# Reading a Helical Binder Against a Mixed Greasy and Polar Site

How does a small helical protein hold a surface that is greasy in one place and polar in the next? Oily side chains must be buried against the greasy part, while the exposed backbone groups nearby need hydrogen-bonding partners. The target here is TsaE, the tRNA threonylcarbamoyladenosine biosynthesis protein, from Holospora. The binder is a 66-residue minibinder. Every structure and every outcome below is a computed prediction, and nothing has been measured.

Target sequence: MLLLYLETFLPSKQILLNEVVNEQELKQHAAQYVSLLQNGIPVLLYGEIGVGKTTWVRSLLQTALGKDLRVSSPTFSLMIPYTWNDQTIWHIDLYRLEKNPDRLKSLGIEDYLHHNICLIEWADYLGYLYPETYVRFELQYTSAHQNRILKISWCT

Starting binder sequence: SADPVFINFLADHIMNIVRLRAEEQGLSEEEQAALREQLFGERAEFFGDDEEAIAELRRRLDARAQ

In silico complex, binder last:
Amino acid sequence: MLLLYLETFLPSKQILLNEVVNEQELKQHAAQYVSLLQNGIPVLLYGEIGVGKTTWVRSLLQTALGKDLRVSSPTFSLMIPYTWNDQTIWHIDLYRLEKNPDRLKSLGIEDYLHHNICLIEWADYLGYLYPETYVRFELQYTSAHQNRILKISWCT
Amino acid sequence: SADPVFINFLADHIMNIVRLRAEEQGLSEEEQAALREQLFGERAEFFGDDEEAIAELRRRLDARAQ
């Protein structure tokens, strides 16, 4: 009853991938999803520290831009730009902003979301700044810790 | 009605998977076409019985395969 009620009012969600993966398979899936960079839809990444979010982003960017590309975690720098086909890709990590959407708004995050390709770690910190359409990337350790549950969804 | 951005993404995604597997496995043109048809069928299910969305996915996929 309550679950059906909630589904009536929730945004649409289409599951593109829902698999148990190891680290090598995580990297292989990144190559399959390189076309996310072509559509301009924000990619919002969820998962605990160390689960592999930056690893996946690194593999995705290396597939698109070259295997020797240096990709560092943006945890301390907040945002790192990459140039691809005359467009800017922003790799963003919101972890250090402590879920403060007003601070994000003052930093102009909405302009980046509207005008650039964005890959955002710790995206639940966006709060009311959530885009209307986004790709949801979820990564969670299994009990075996060698494996993760990888879920990728198209959300509107 | 179906989101044209999502339909474009699905068409691009299918073509990328076909390209990656063709490179990895040395697929012939016939094998690539068969894989493309398989993936189209799987992804068309997102639209249920929305025949217009399915036809639009087909049209956009065919244009990319040319």

On the target, the greasy part of the site includes Leu16, Leu36, Ile41 and Trp154, with Tyr33 close by. The polar part includes Gln14 and Gln32. The starting binder meets them mostly with helix 1. Its Val5, Phe6 and Phe9 cover the greasy part, while His13, Asn16, Ile17 and Leu20 run along the target helix that holds Ala31 and Gln32. From helix 2, Phe46 reaches target Gln14, Ile15 and Leu16, and Arg43 hydrogen-bonds to the backbone of Leu16. This design is the first template. A variant replaces it only if it is predicted to do better.

## 1. Val5 to Asn

Val5 sits near the start of binder helix 1, against target Ile41 and Trp154. What happens if this small oily side chain becomes a polar one?

Almost nothing: the variant scores level with the template, which stays in place. Asn5 keeps its contact with Trp154 but loses Ile41, and binder Arg43 no longer bonds to the backbone of Leu16. The level result suggests that neither lost contact matters much to the prediction.

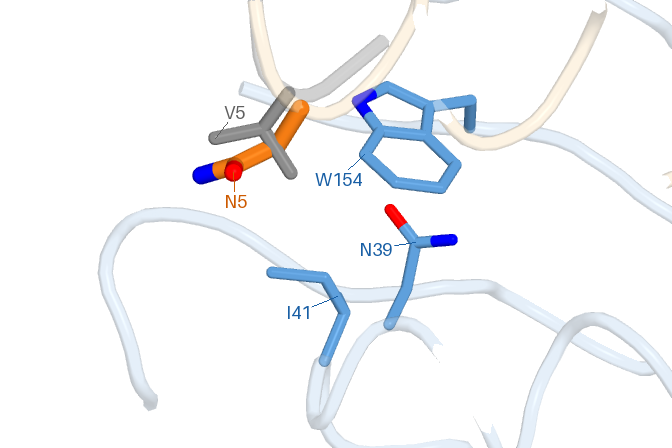
Close-up of Val5 to Asn with target Asn39, Ile41 and Trp154; the old side chain is gray, the new one orange and the target residues blue. Throughout, dashed lines are the polar contacts of just the one model drawn; some don't hold up in repeat predictions, and the text doesn't count them.

## 2. Phe9 to Leu

Phe9, in the middle of the helix 1 face, touches target Leu16, Tyr33, Ser35, Leu36 and Trp154. Can leucine, also oily but smaller and not aromatic, take its place?

The change brings a large predicted loss, and the template stands. The model no longer settles on a dependable arrangement, so there are no new contacts to read. A likely reason is that leucine is too small to fill the space the ring occupied.

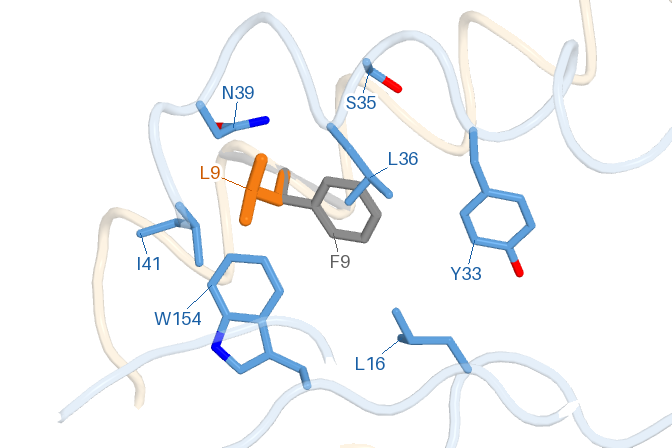
Close-up of Phe9 to Leu, laid onto the earlier design's pose, with target Leu16, Tyr33, Ser35, Leu36, Asn39, Ile41 and Trp154.

## 3. His13 to Leu

His13 lies further along helix 1, where its side chain hydrogen-bonds to the backbone of target Gln32 and rests on Gln32 and Tyr33. Would an oily side chain serve as well?

Predicted binding is far weaker, and the template is kept. Leu13 still touches Tyr33, but the hydrogen bond and the contact with Gln32 are gone. Leucine's side chain cannot hydrogen-bond, which probably leaves a polar backbone group without its partner.

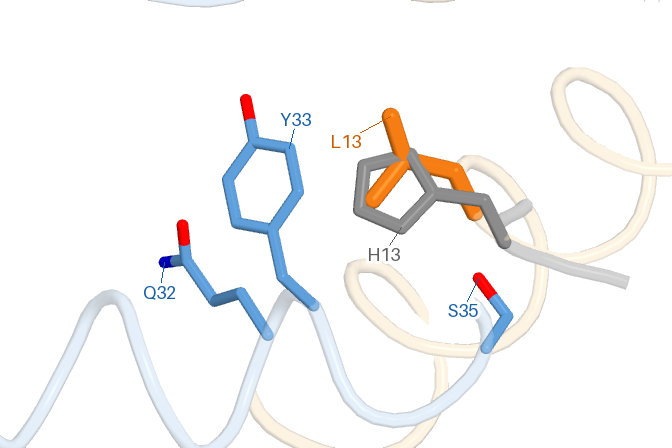
Close-up of His13 to Leu with target Gln32, Tyr33 and Ser35.

## 4. His13 to Gln

What if the replacement at position 13 is polar and able to hydrogen-bond, but has no ring?

This variant comes out about even with the template, which remains. Gln13 keeps the side-chain bond to the backbone of Gln32, and its own backbone now bonds to target Ser35. Elsewhere, binder Asn16 loses its bond to the backbone of Gln32, Leu20 loses its contact with Gln32, and Arg43 loses its bond to the backbone of Leu16. The retained bond may be what offsets these losses.

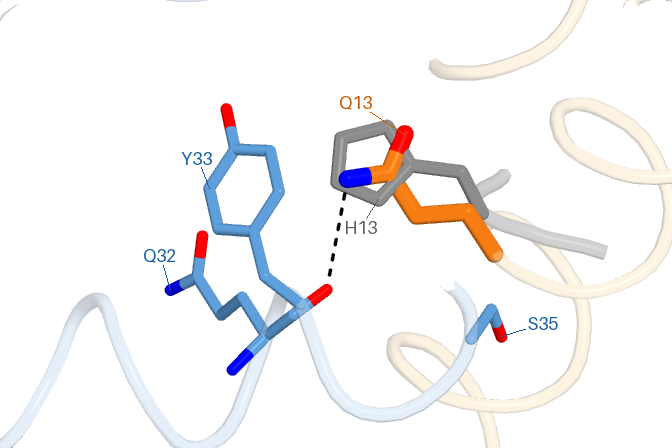
Close-up of His13 to Gln with target Gln32, Tyr33 and Ser35.

## 5. Phe9 to Val

Phe9 sits against target Leu16, Tyr33, Ser35, Leu36 and Trp154. Could valine, smaller again than leucine, hold this spot?

It is predicted to destabilize the complex severely, so the template does not change. Again the model finds no arrangement it can trust. Valine is oily, so lost bulk is the likelier problem than lost greasiness.

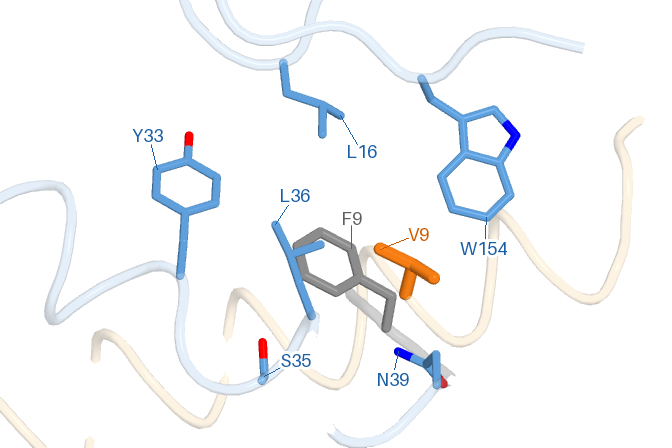
Close-up of Phe9 to Val with target Leu16, Tyr33, Ser35, Leu36, Asn39 and Trp154.

## 6. Phe46 to Trp

Phe46, on helix 2, covers target Gln14, Ile15 and Leu16. What does a larger aromatic side chain do there?

The model predicts a clear gain, and this variant becomes the template. Trp46 touches Gln14 and Leu16 but not Ile15. Binder Asn8 and Asp12 both gain hydrogen bonds to target Asn39, while Val5 loses Ile41 and Arg43 loses its bond to the backbone of Leu16. The wider aromatic surface may help, though the new bonds on helix 1 could contribute as much.

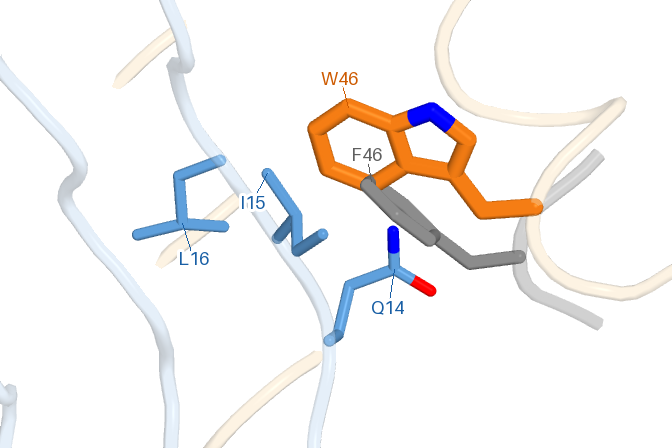
Close-up of Phe46 to Trp with target Gln14, Ile15 and Leu16.

## 7. Phe9 to Asp

In the new template, Phe9 rests on target Leu16, Ser35, Leu36 and Trp154. What if it becomes a small, negatively charged residue?

The variant scores far below the template, which is retained, and the predicted pose is no longer reliable. Putting a charge among Leu16, Leu36 and Trp154 is expected to be costly, since the charge would have to give up water with little in return.

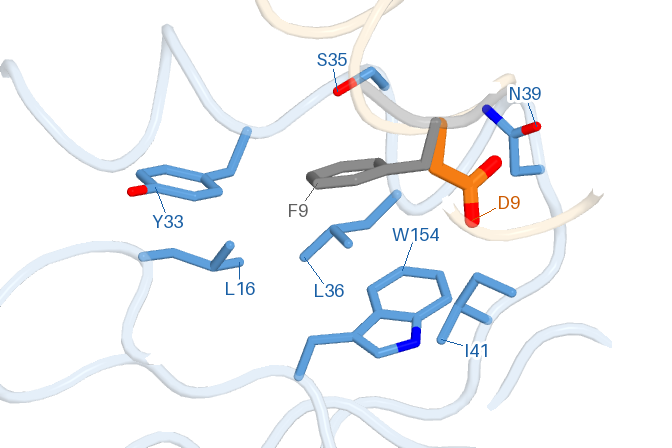
Close-up of Phe9 to Asp, laid onto the earlier design's pose, with target Leu16, Tyr33, Ser35, Leu36, Asn39, Ile41 and Trp154.

## 8. Phe6 to Val

Phe6, one turn before Phe9 on helix 1, covers target Gln14, Leu16 and Trp154. Is a smaller oily side chain enough?

A large predicted loss follows, and the template holds its place. The arrangement becomes too uncertain to show what valine touches. Valine has neither the size nor the aromatic ring of phenylalanine, and either lack could be to blame.

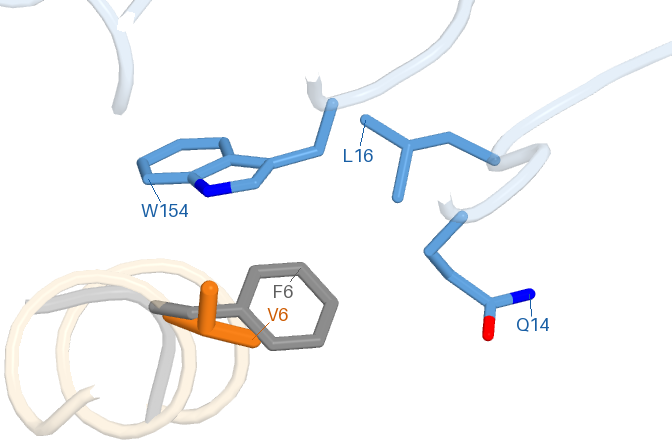
Close-up of Phe6 to Val, laid onto the earlier design's pose, with target Gln14, Leu16 and Trp154.

## 9. Phe9 to Leu, with Trp46 present

Does tryptophan at position 46 make leucine acceptable at position 9, against target Leu16, Ser35, Leu36 and Trp154?

It does not: predicted binding is again much weaker, and the template is unchanged. No trustworthy pose emerges here either. The need for phenylalanine's bulk appears to be the same with either residue at position 46.

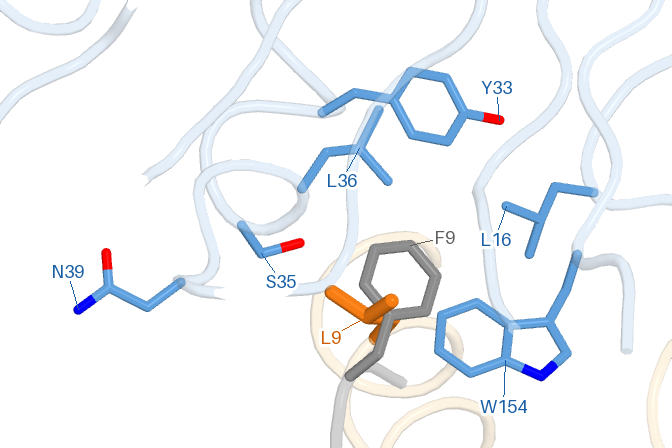
Close-up of Phe9 to Leu with target Leu16, Tyr33, Ser35, Leu36, Asn39 and Trp154.

## 10. Ile17 to Phe

Ile17, on helix 1, has a single listed contact, target Gln32. Would a bigger, aromatic side chain get more from it?

The model scores this one below the template, a plain loss though not a drastic one, and the template carries on. Phe17 touches Gln32 just as Ile17 did. The contacts therefore don't explain the drop; the extra bulk simply brings no new partner.

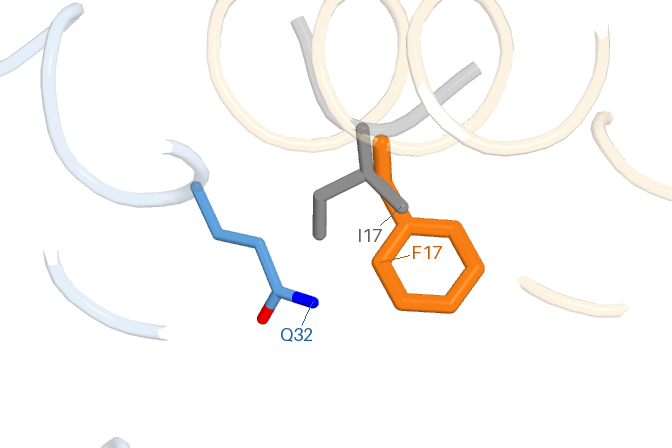
Close-up of Ile17 to Phe with target Gln32.

## 11. His13 to Phe

His13 bonds to the backbone of target Gln32 and touches Gln32 and Tyr33. Can phenylalanine, which keeps a ring but not the polar atoms, replace it?

Predicted binding falls sharply, leaving the template as it was, and the pose cannot be relied on. Phenylalanine's side chain cannot make the hydrogen bond, so an aromatic ring alone does not seem to be what this position needs.

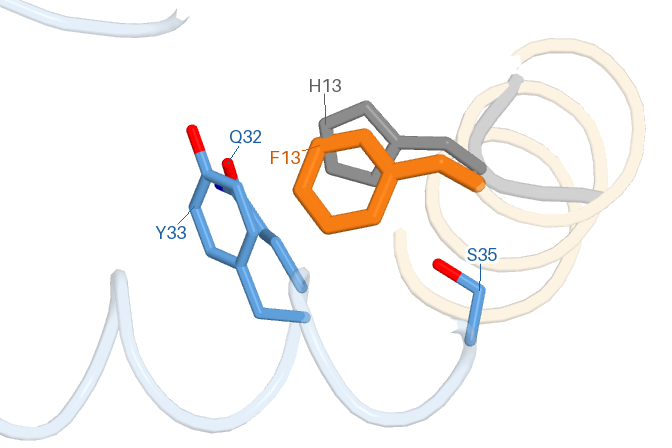
Close-up of His13 to Phe, laid onto the earlier design's pose, with target Gln32, Tyr33 and Ser35.

## 12. Leu20 to Asn

Leu20, further along helix 1, covers target Ala31 and Gln32. What if it turns polar at a similar size?

This change is predicted to destabilize the complex badly, and the template survives it. Asn20 makes only slight contact with Ala31 and Gln32. Binder Val5 regains Ile41, but Asp12 loses its bond to Asn39. Asparagine offers less oily surface to bury, which probably accounts for part of the loss.

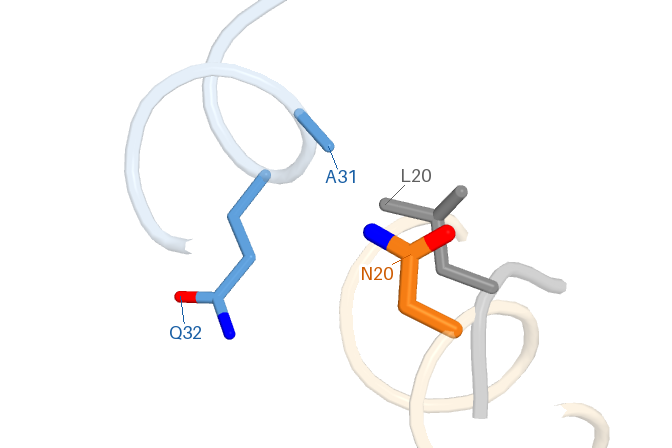
Close-up of Leu20 to Asn with target Ala31 and Gln32.

## 13. Phe6 to Tyr

Tyrosine is phenylalanine plus a hydroxyl group. Does that small addition matter at position 6, against target Gln14, Leu16 and Trp154?

It matters a great deal, with the variant far below the template, which stays. Tyr6 touches the same three residues, and Val5 picks up Ile41. However, Asn8 and Asp12 both lose their bonds to Asn39. The added polar group may fit poorly in this contact, but the retained contacts do not show it directly.

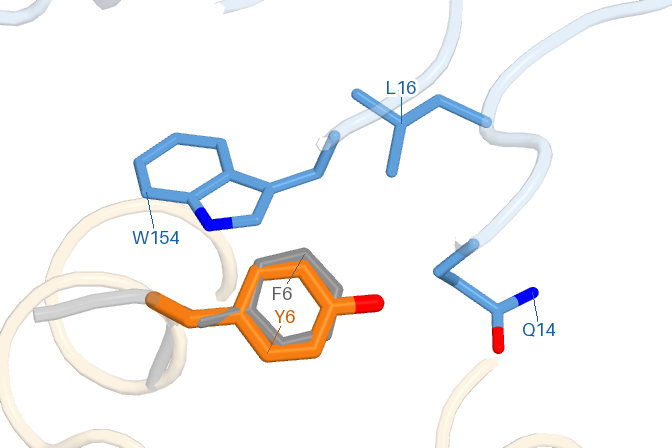
Close-up of Phe6 to Tyr with target Gln14, Leu16 and Trp154.

## 14. His13 to Lys

Lysine can hydrogen-bond, but it is long, flexible and positively charged. Can it stand in for His13 beside target Gln32 and Tyr33?

The computed result is a heavy loss, and the template remains. With no dependable pose, the contacts cannot say why. Being able to hydrogen-bond is evidently not sufficient here, and lysine's charge or length may be the obstacle.

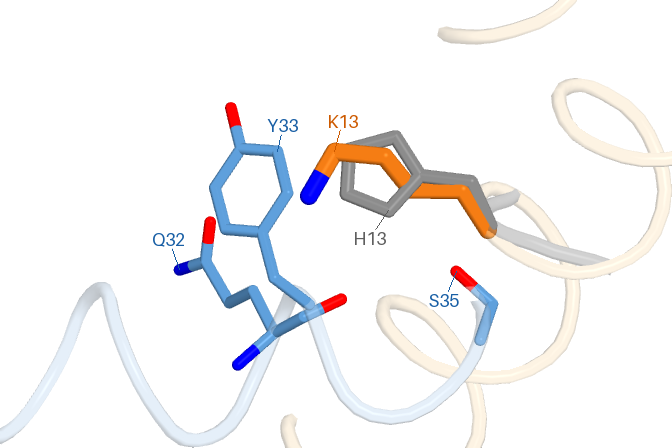
Close-up of His13 to Lys, laid onto the earlier design's pose, with target Gln32, Tyr33 and Ser35.

## 15. Asp12 to Tyr

Asp12, on helix 1, hydrogen-bonds to target Asn39. What happens when a large aromatic residue replaces this small charged one?

Predicted binding is far weaker, and the template is not replaced. Tyr12 rests on Ser35, and Phe9 and His13 gain contacts with Gln38 and Ser35. In exchange, the bonds from Asp12 and Asn8 to Asn39 disappear, as does His13's contact with Gln32. Tyrosine's bulk probably disturbs its neighbors.

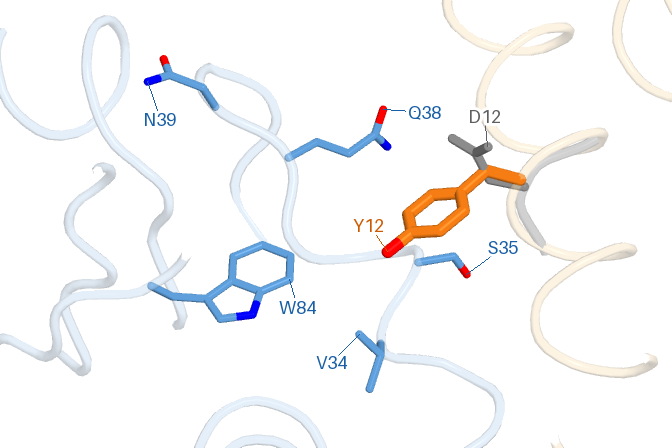
Close-up of Asp12 to Tyr with target Val34, Ser35, Gln38, Asn39 and Trp84.

## 16. Val5 to Arg

In the template, Val5 touches only target Trp154. What does a long, positively charged side chain do at this end of the helix?

Here the variant scores above the template, a clear predicted gain, and takes over from it. Arg5 reaches Ile41 instead of Trp154. Meanwhile the bonds from Asn8 and Asp12 to Asn39 are lost, along with Ile17's contact with Gln32. Arginine's length may help it reach Ile41, but the contacts as a whole do not account for the gain.

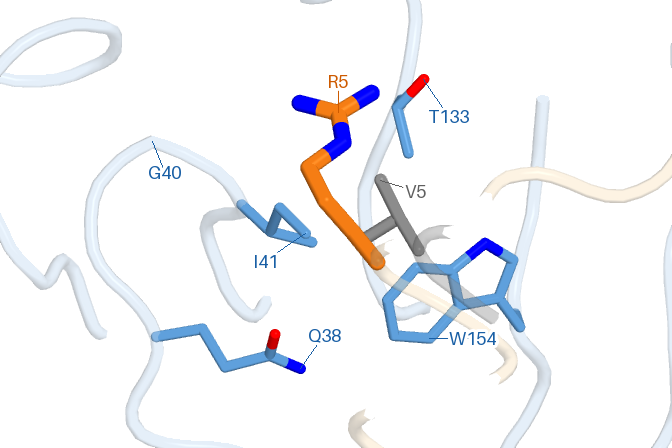
Close-up of Val5 to Arg with target Gln38, Gly40, Ile41, Thr133 and Trp154.

## What this target wants from a binder

The best design carries two changes, Phe46 to Trp and Val5 to Arg, and is predicted to bind far more strongly than the starting binder.

Final binder sequence: SADPRFINFLADHIMNIVRLRAEEQGLSEEEQAALREQLFGERAEWFGDDEEAIAELRRRLDARAQ

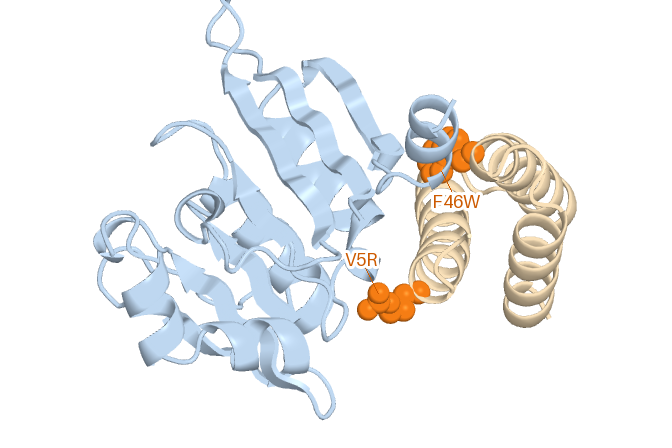
The whole final complex, with the target pale blue, the binder pale orange and the side chains that differ from the start shown as orange spheres.

The predictions favor keeping phenylalanine at positions 6 and 9, over target Leu16 and Trp154. Smaller oily residues fail at both, as does a charge at 9 and even an added hydroxyl at 6. At 13, they favor a side chain that bonds to the backbone of Gln32: histidine and glutamine score alike, whereas leucine, phenylalanine and lysine fall far behind. Position 20 favors oily leucine over asparagine against Ala31 and Gln32.

Helix 2 does better with tryptophan than phenylalanine at 46, beside Gln14 and Leu16. Position 5 is more forgiving, since asparagine matches valine and arginine improves on it. Bulk is best avoided at 12 and 17, where tyrosine and phenylalanine respectively score worse. The bonds to Asn39 are harder to judge: they appear with one gain and vanish with the other, so they look helpful at most, not essential.